Biochemist: What is the starting design, and how does it sit on its target? The target is a Holliday junction resolvase from Mycobacteriales: MRSVFVPGVPAPQGSKSFKGRRGGKAILIESSKAVGPWRERVALAAHSNAPGLSDGPVGIDLTFILPRPKSTPKRKPTPPATKRPDIDKLARAILDALTGVWFTDDSTVIDLRATKRIAEPDETTGVLITIKERTND

The binder is a nanobody: EVQLVESGGGLVQPGGSLRLSCAASGFGFIISVMSWVRQAPGKGLEWIGRIKLYGSTDYNPSLQSLVTISRDNSKNTLYLQMNSLRAEDTATYYCARNGFGRTGELDYWGQGTTVTVSS

The predicted pose of the binder on its target:
Amino acid sequence: MRSVFVPGVPAPQGSKSFKGRRGGKAILIESSKAVGPWRERVALAAHSNAPGLSDGPVGIDLTFILPRPKSTPKRKPTPPATKRPDIDKLARAILDALTGVWFTDDSTVIDLRATKRIAEPDETTGVLITIKERTND
Amino acid sequence: EVQLVESGGGLVQPGGSLRLSCAASGFGFIISVMSWVRQAPGKGLEWIGRIKLYGSTDYNPSLQSLVTISRDNSKNTLYLQMNSLRAEDTATYYCARNGFGRTGELDYWGQGTTVTVSS
Repeated sequence: MRSVFVPGVPAPQGSKSFKGRRGGKAILIESSKAVGPWRERVALAAHSNAPGLSDGPVGIDLTFILPRPKSTPKRKPTPPATKRPDIDKLARAILDALTGVWFTDDSTVIDLRATKRIAEPDETTGVLITIKERTND
Repeated sequence: EVQLVESGGGLVQPGGSLRLSCAASGFGFIISVMSWVRQAPGKGLEWIGRIKLYGSTDYNPSLQSLVTISRDNSKNTLYLQMNSLRAEDTATYYCARNGFGRTGELDYWGQGTTVTVSS
């Protein structure tokens, strides 16, 4: 079992990428943002803190801690995270970032649990990621 | 800004060996899958192989006996070792970065370095 907290503002999967280059049939050029800075941060954190591929099936547990809206003062109770980004799109960004870092293919993720919530006052935003290696049946 | 700069190309005799380098900057090299691709004059692209984060490699089966891909993460440098070169190995050689997630898409390419095997 490995766990890492990645500070930052979680970003959902959905970034666009440019492909193709006029003139050079042999060269693909993707413009910036094909790889989001958030996914790079996640991949670097996972690699730096807990490197290594799991060979068998895995379970993934994600806790997203999202920024407080400006309309929610420190003294008010923390509201539930009922606005965008969608939790499935947040999870997909993490699975893409972990591919090649913690597992070879995300098809080996057989158990996925994700929660999202708004940060408490003074709480660092980010994602807590836990991977559990599963015994084959 | 992502930059990939190949070097080490030139003229080599048949049967000879050559090592190409690719200096990488502007991205997290250590967390990137990296590929080599070549294009012979008048031909299409031919994928040579890739090296993954922890050093394992995948090769084009038709080339695997002739090439070795390695990386030096402390120097942000990708290498291609080529042996027993023949005239048909004359090509421009490119390094490229693989995108995140499902692999196979090459999102950034270098300008290439030319290898000529004399006949």

Structural biologist: All structures and binding effects here are computed, not measured. Numbering is sequential along each chain. In CDR1, Ile30 and Ile31 lie against a target helix carrying Ala43, Leu44 and His47. CDR2's Leu53 and Tyr54 meet target Val101. In CDR3, Phe100 touches target Val35, Ala43 and Ala97, while Arg102 forms a salt bridge with target Asp105.

Biochemist: What does Phe100 to Val do?

Structural biologist: It ranks far lower than the start, which remains the current lead. The variant has no reliable pose. Valine is probably too short to span the hydrophobic patch that the ring covers.

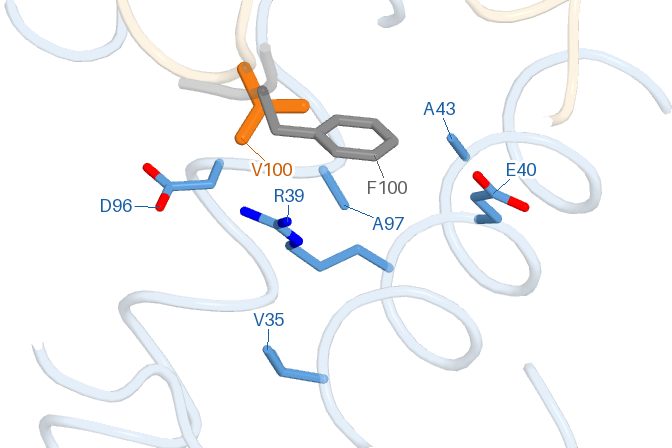
Phe100 to Val, with the old side chain gray, the new one orange, and target residues including Val35, Ala43 and Ala97 blue. Here and below, any dashes link polar atoms that lie close in one sampled model; only those that persist from model to model count as bonds in the text.

Biochemist: And Gly28 to Tyr, in CDR1?

Structural biologist: That ranks higher and becomes the current lead. Glycine's backbone hydrogen bond to target Glu40 gives way, in a shifted pose, to tyrosine packing against Glu40 and Leu44. Covering more of the helix may explain the gain.

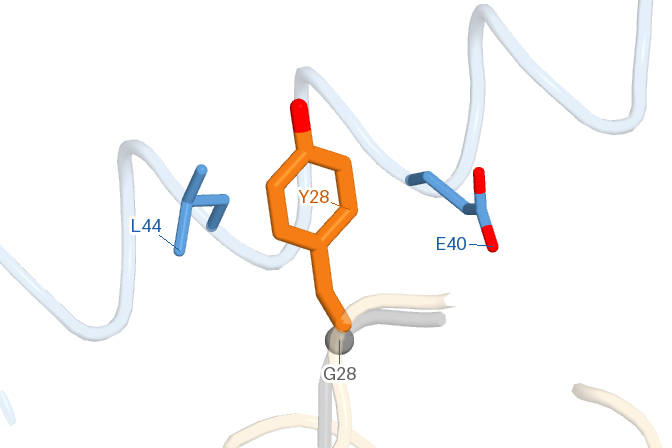
Gly28 to Tyr beside target Glu40 and Leu44.

Biochemist: What about Tyr54 to Arg, in CDR2?

Structural biologist: It is predicted to be strongly deleterious. Tyrosine nestles among target His47, Pro51, Gly52, Leu53 and Val101, hydrogen bonding to the backbones of Gly52 and Val101. Arginine yields no dependable pose, and a flexible, charged chain seems a poor substitute for that ring.

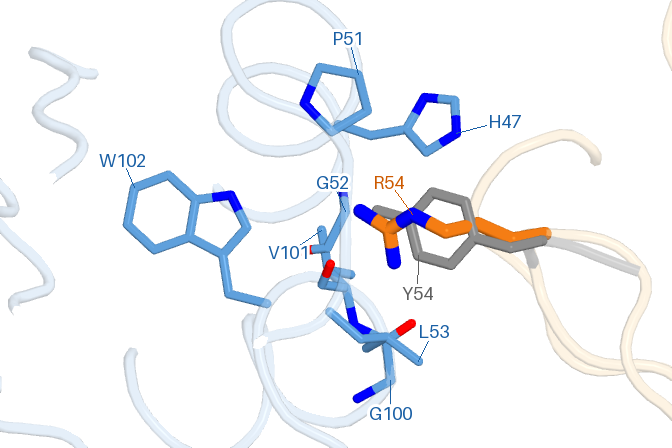
Tyr54 to Arg, overlaid on the earlier pose, near target His47, Gly52 and Val101.

Biochemist: How does Gly101 to Arg fare in CDR3?

Structural biologist: It ranks worse. Glycine lies at the edge of target Asp96 and Thr99, whereas arginine, in an altered pose, only grazes target Gln13 and Lys16. The original site may lack room for a side chain.

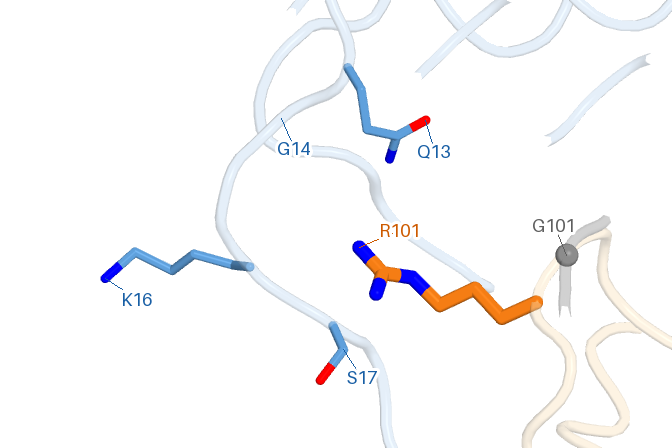
Gly101 to Arg near target Gln13 and Lys16, with the old binder overlaid on the new pose.

Biochemist: And Ser32 to Tyr, in CDR1?

Structural biologist: This outperforms the current lead in silico and is kept. Serine has no stable contact, but tyrosine rests against target Glu40 and hydrogen bonds to it. The longer side chain apparently brings a hydroxyl within reach.

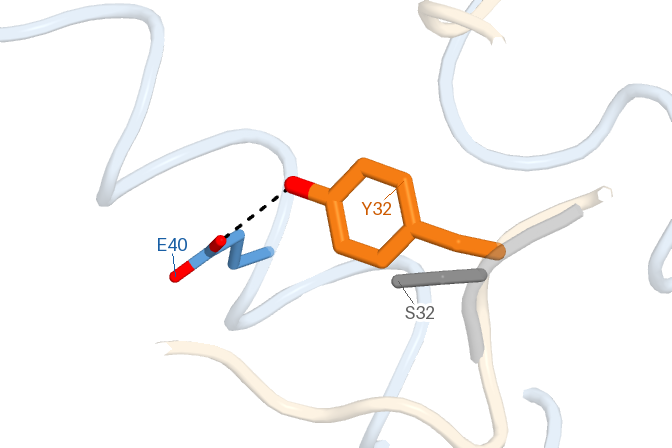
Ser32 to Tyr beside target Glu40.

Biochemist: With Tyr32 present, what does reverting Tyr28 to Gly do?

Structural biologist: The design ranks lower, so Tyr28 stays. Glycine regains its backbone bond to target Glu40, but packing against target Leu44 disappears, as does binder Tyr32's hydrogen bond to Glu40. Either loss could matter.

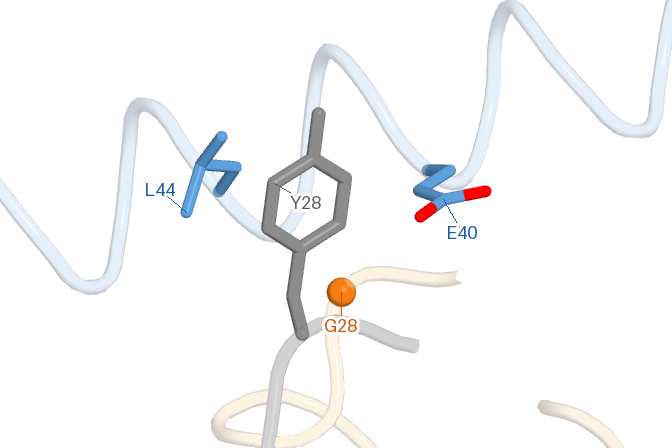
Tyr28 to Gly beside target Glu40 and Leu44.

Biochemist: What about the binder's Leu53 to Tyr?

Structural biologist: It ranks far worse. Leucine leans on target Val101, while the tyrosine variant cannot be placed with confidence. The ring may be too bulky here.

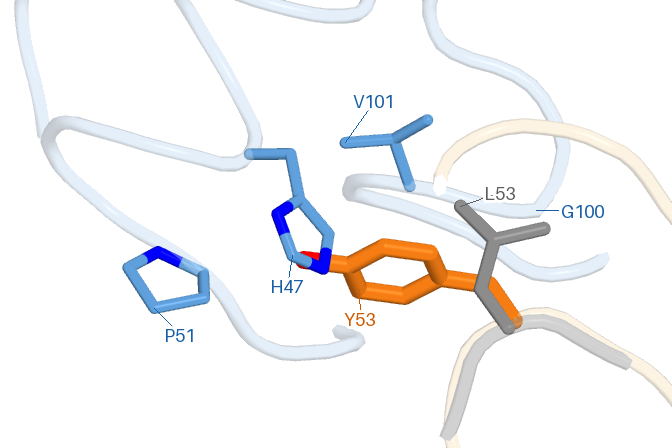
Leu53 to Tyr, overlaid on the earlier pose, near target Gly100 and Val101.

Biochemist: And Phe27 to Asn, in CDR1?

Structural biologist: It underperforms in silico. Phenylalanine only brushes target Glu40, and asparagine only brushes Leu44. Elsewhere, binder Tyr28 gains packing and Arg97 a salt bridge with target Glu40, and binder Ile30 reaches Leu44, but Phe100 loses target Asp96. These mixed changes do not clearly explain the drop.

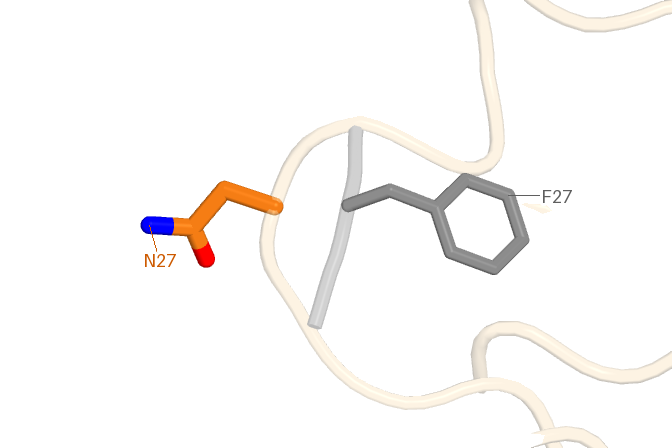
Phe27 to Asn, with the old binder overlaid on the new pose.

Biochemist: What if Phe27 to Tyr comes with Leu53 to Gly?

Structural biologist: The pair ranks much lower. Phe27's light touch on target Glu40 and binder Leu53's packing against target Val101 give way to an uncertain pose. This trial cannot separate the two mutations.

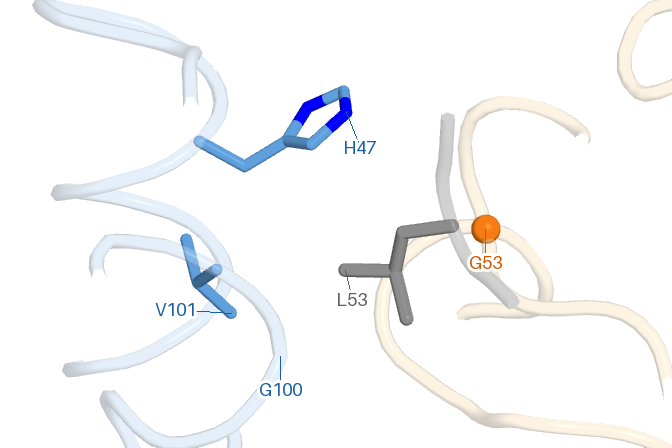
Leu53 to Gly, overlaid on the earlier pose, near target His47, Gly100 and Val101.

Biochemist: How about Tyr28 to Gly together with Ile31 to Val?

Structural biologist: Together they rank better, and both carry forward. The pose shifts, and Gly28 trades packing against target Leu44 for the backbone bond to Glu40. Val31 keeps isoleucine's contacts with target Ala43, Leu44 and His47, but not Glu40. Since Tyr28 to Gly alone ranks lower, valine appears to make the difference, perhaps by letting CDR1 settle more comfortably on the helix.

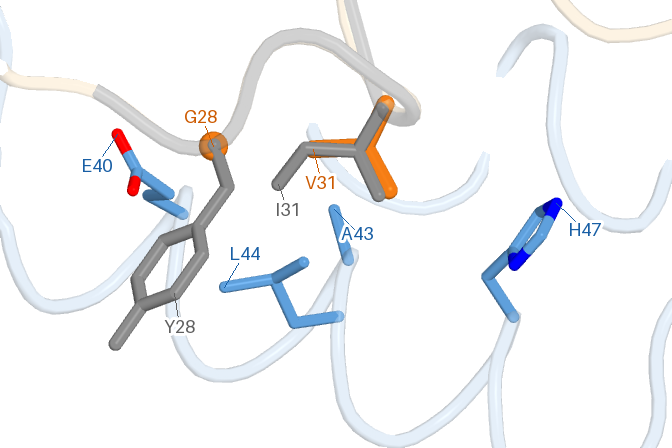
Tyr28 to Gly and Ile31 to Val near target Glu40, Ala43, Leu44 and His47, with the old binder overlaid on the new pose.

Biochemist: And the binder's Leu53 to Val?

Structural biologist: That is predicted to be beneficial and joins the current lead. Its contact moves from target Val101 to Gly100. A compact hydrophobic side chain may fit this target loop more closely.

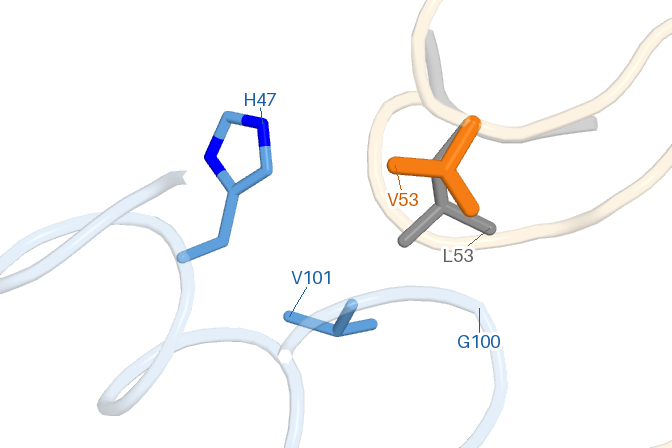
Leu53 to Val near target His47, Gly100 and Val101.

Biochemist: What does Val31 to Phe do?

Structural biologist: It ranks far lower. Valine fits against target Ala43, Leu44 and His47, but phenylalanine leaves no trustworthy pose. Alongside the isoleucine comparison, this suggests limited space.

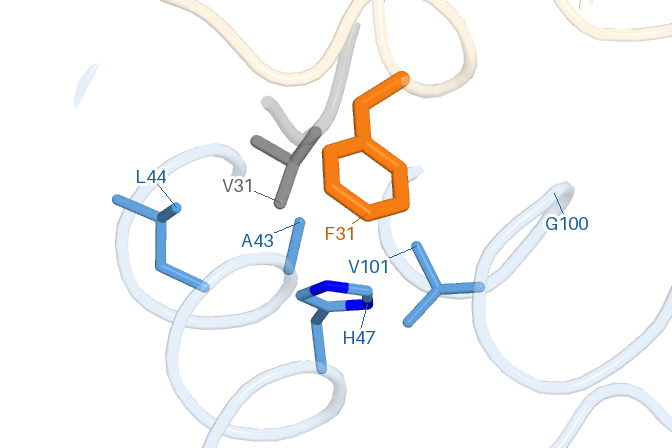
Val31 to Phe near target Ala43, Leu44 and His47.

Biochemist: And Arg97 to Gly, in CDR3?

Structural biologist: The mutation is predicted to be highly deleterious. Arginine scarcely meets target Glu40, and glycine makes no lasting contact. Yet the pose moves, breaking binder Gly101's backbone hydrogen bond with target Asp96 and binder Arg102's salt bridge with target Asp106. Arg97 may support the shape of CDR3.

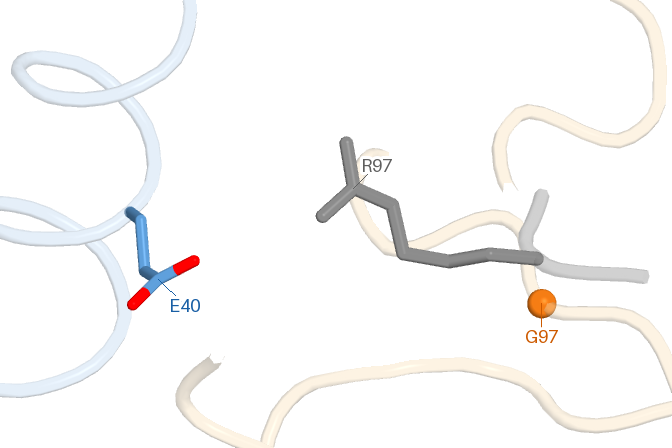
Arg97 to Gly near target Glu40.

Biochemist: In the same loop, what about Glu105 to Leu with Asp107 to Trp?

Structural biologist: They rank much worse. Neither original residue steadily contacts the target. In a changed pose, Leu105 skims target Leu28, while Trp107 lies against target Lys16 and Leu28 and forms a backbone hydrogen bond with Ile27. The added contacts do not explain the decline, and neither mutation can be singled out.

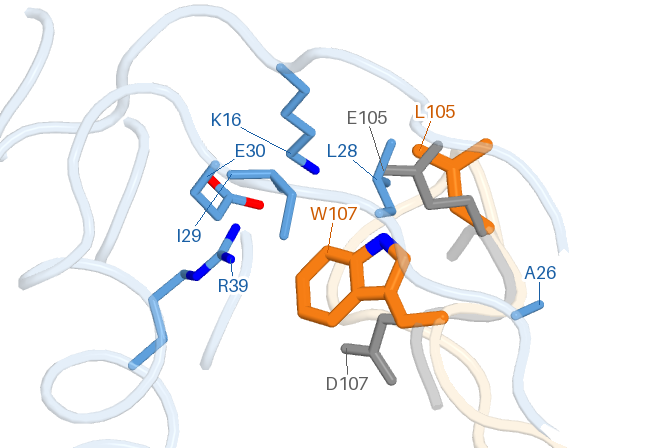
Glu105 to Leu and Asp107 to Trp near target Lys16 and Leu28.

Biochemist: And Tyr54 to Leu with Arg102 to Tyr?

Structural biologist: This pair underperforms greatly in silico. It removes both Tyr54's hydrogen-bonding ring and the charge that pairs Arg102 with target Asp105 and Asp106, and no reliable pose emerges. Either change could be responsible.

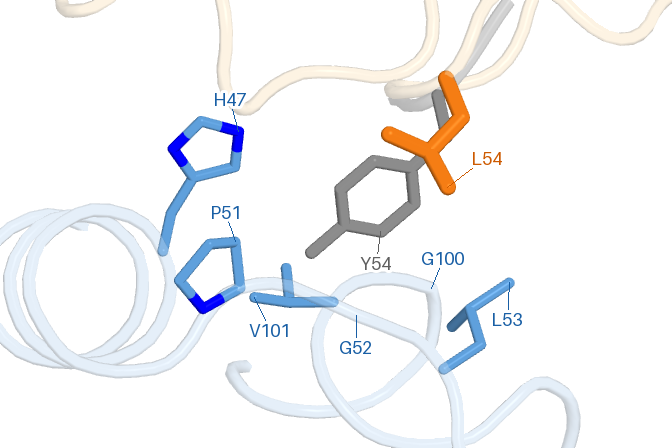
Tyr54 to Leu, overlaid on the earlier pose, near target His47, Gly52 and Val101.

Biochemist: How does Tyr54 to Lys compare with the current lead?

Structural biologist: It ranks far worse. Lysine still touches target Leu53 and Val101, but loses His47, Pro51, Gly52 and both hydrogen bonds. Binder Val53 also loses contact with target Gly100.

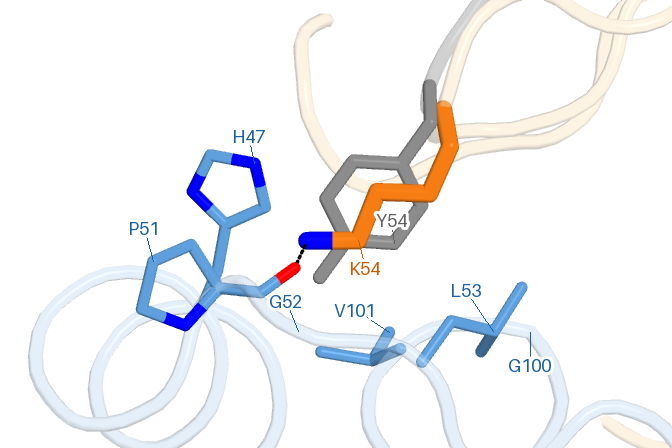
Tyr54 to Lys near target His47, Leu53 and Val101.

Biochemist: And Tyr54 to Leu alone?

Structural biologist: That also ranks far lower. The pose shifts, leucine retains only target Leu53, and binder Val53 again loses target Gly100. Hydrophobicity alone apparently cannot replace tyrosine's shape and hydrogen bonding.

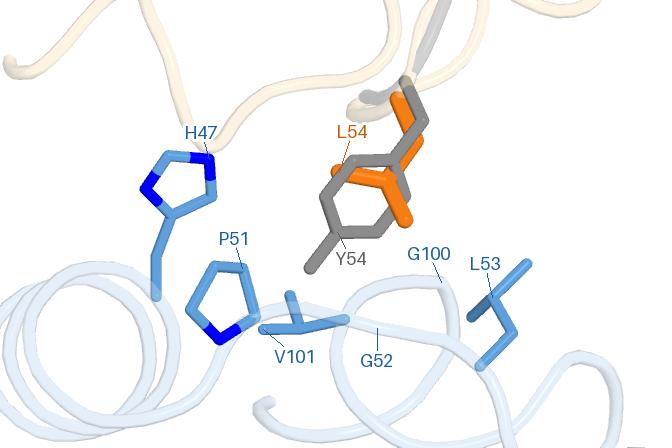
Tyr54 to Leu near target Leu53, Gly100 and Val101.

Biochemist: What about Glu105 to Gln?

Structural biologist: It is predicted to be neutral, and the current lead stands. Glutamate has no steady contact and glutamine just grazes target Lys16 and Leu28, so this charge seems to matter little.

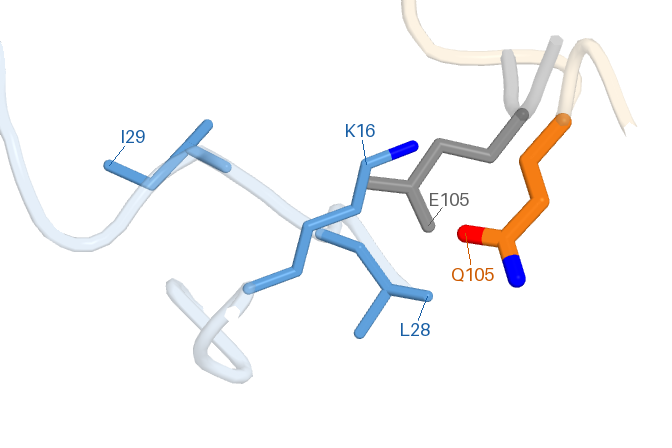
Glu105 to Gln near target Lys16, Leu28 and Ile29.

Biochemist: Which design ranks best overall?

Structural biologist: The one carrying Ile31 to Val, Ser32 to Tyr and Leu53 to Val. It ranks far higher than the start and has a confidently predicted interface: EVQLVESGGGLVQPGGSLRLSCAASGFGFIVYVMSWVRQAPGKGLEWIGRIKVYGSTDYNPSLQSLVTISRDNSKNTLYLQMNSLRAEDTATYYCARNGFGRTGELDYWGQGTTVTVSS

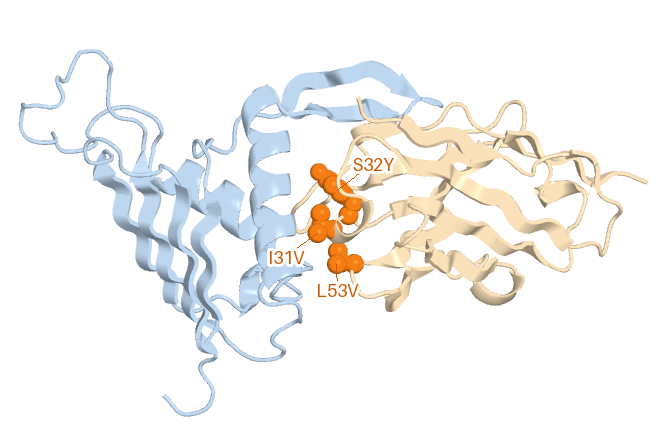
The whole complex, with the target pale blue, the binder pale orange and side chains that differ from the start as orange spheres.

Biochemist: So what does this target want from a binder?

Structural biologist: The predictions favor tyrosine at binder position 54, bonding to the backbones of target Gly52 and Val101, and phenylalanine at 100, spanning the target helices around Ala43 and Ala97. They favor compact valines at 31 and 53, and tyrosine at 32 to reach target Glu40. Position 28 needs to be read in context: tyrosine is preferred alongside Ile31, but the best design pairs Gly28 with Val31.

In CDR3, the favored design keeps Gly101 against the backbone of target Asp96, positively charged Arg102 beside target Asp105 and Asp106, and Arg97 as a likely support. The predictions argue against large rings at 31 or 53, arginine at 101, shrinking Arg97 or Phe100, and replacing Tyr54 with a charged or aliphatic side chain.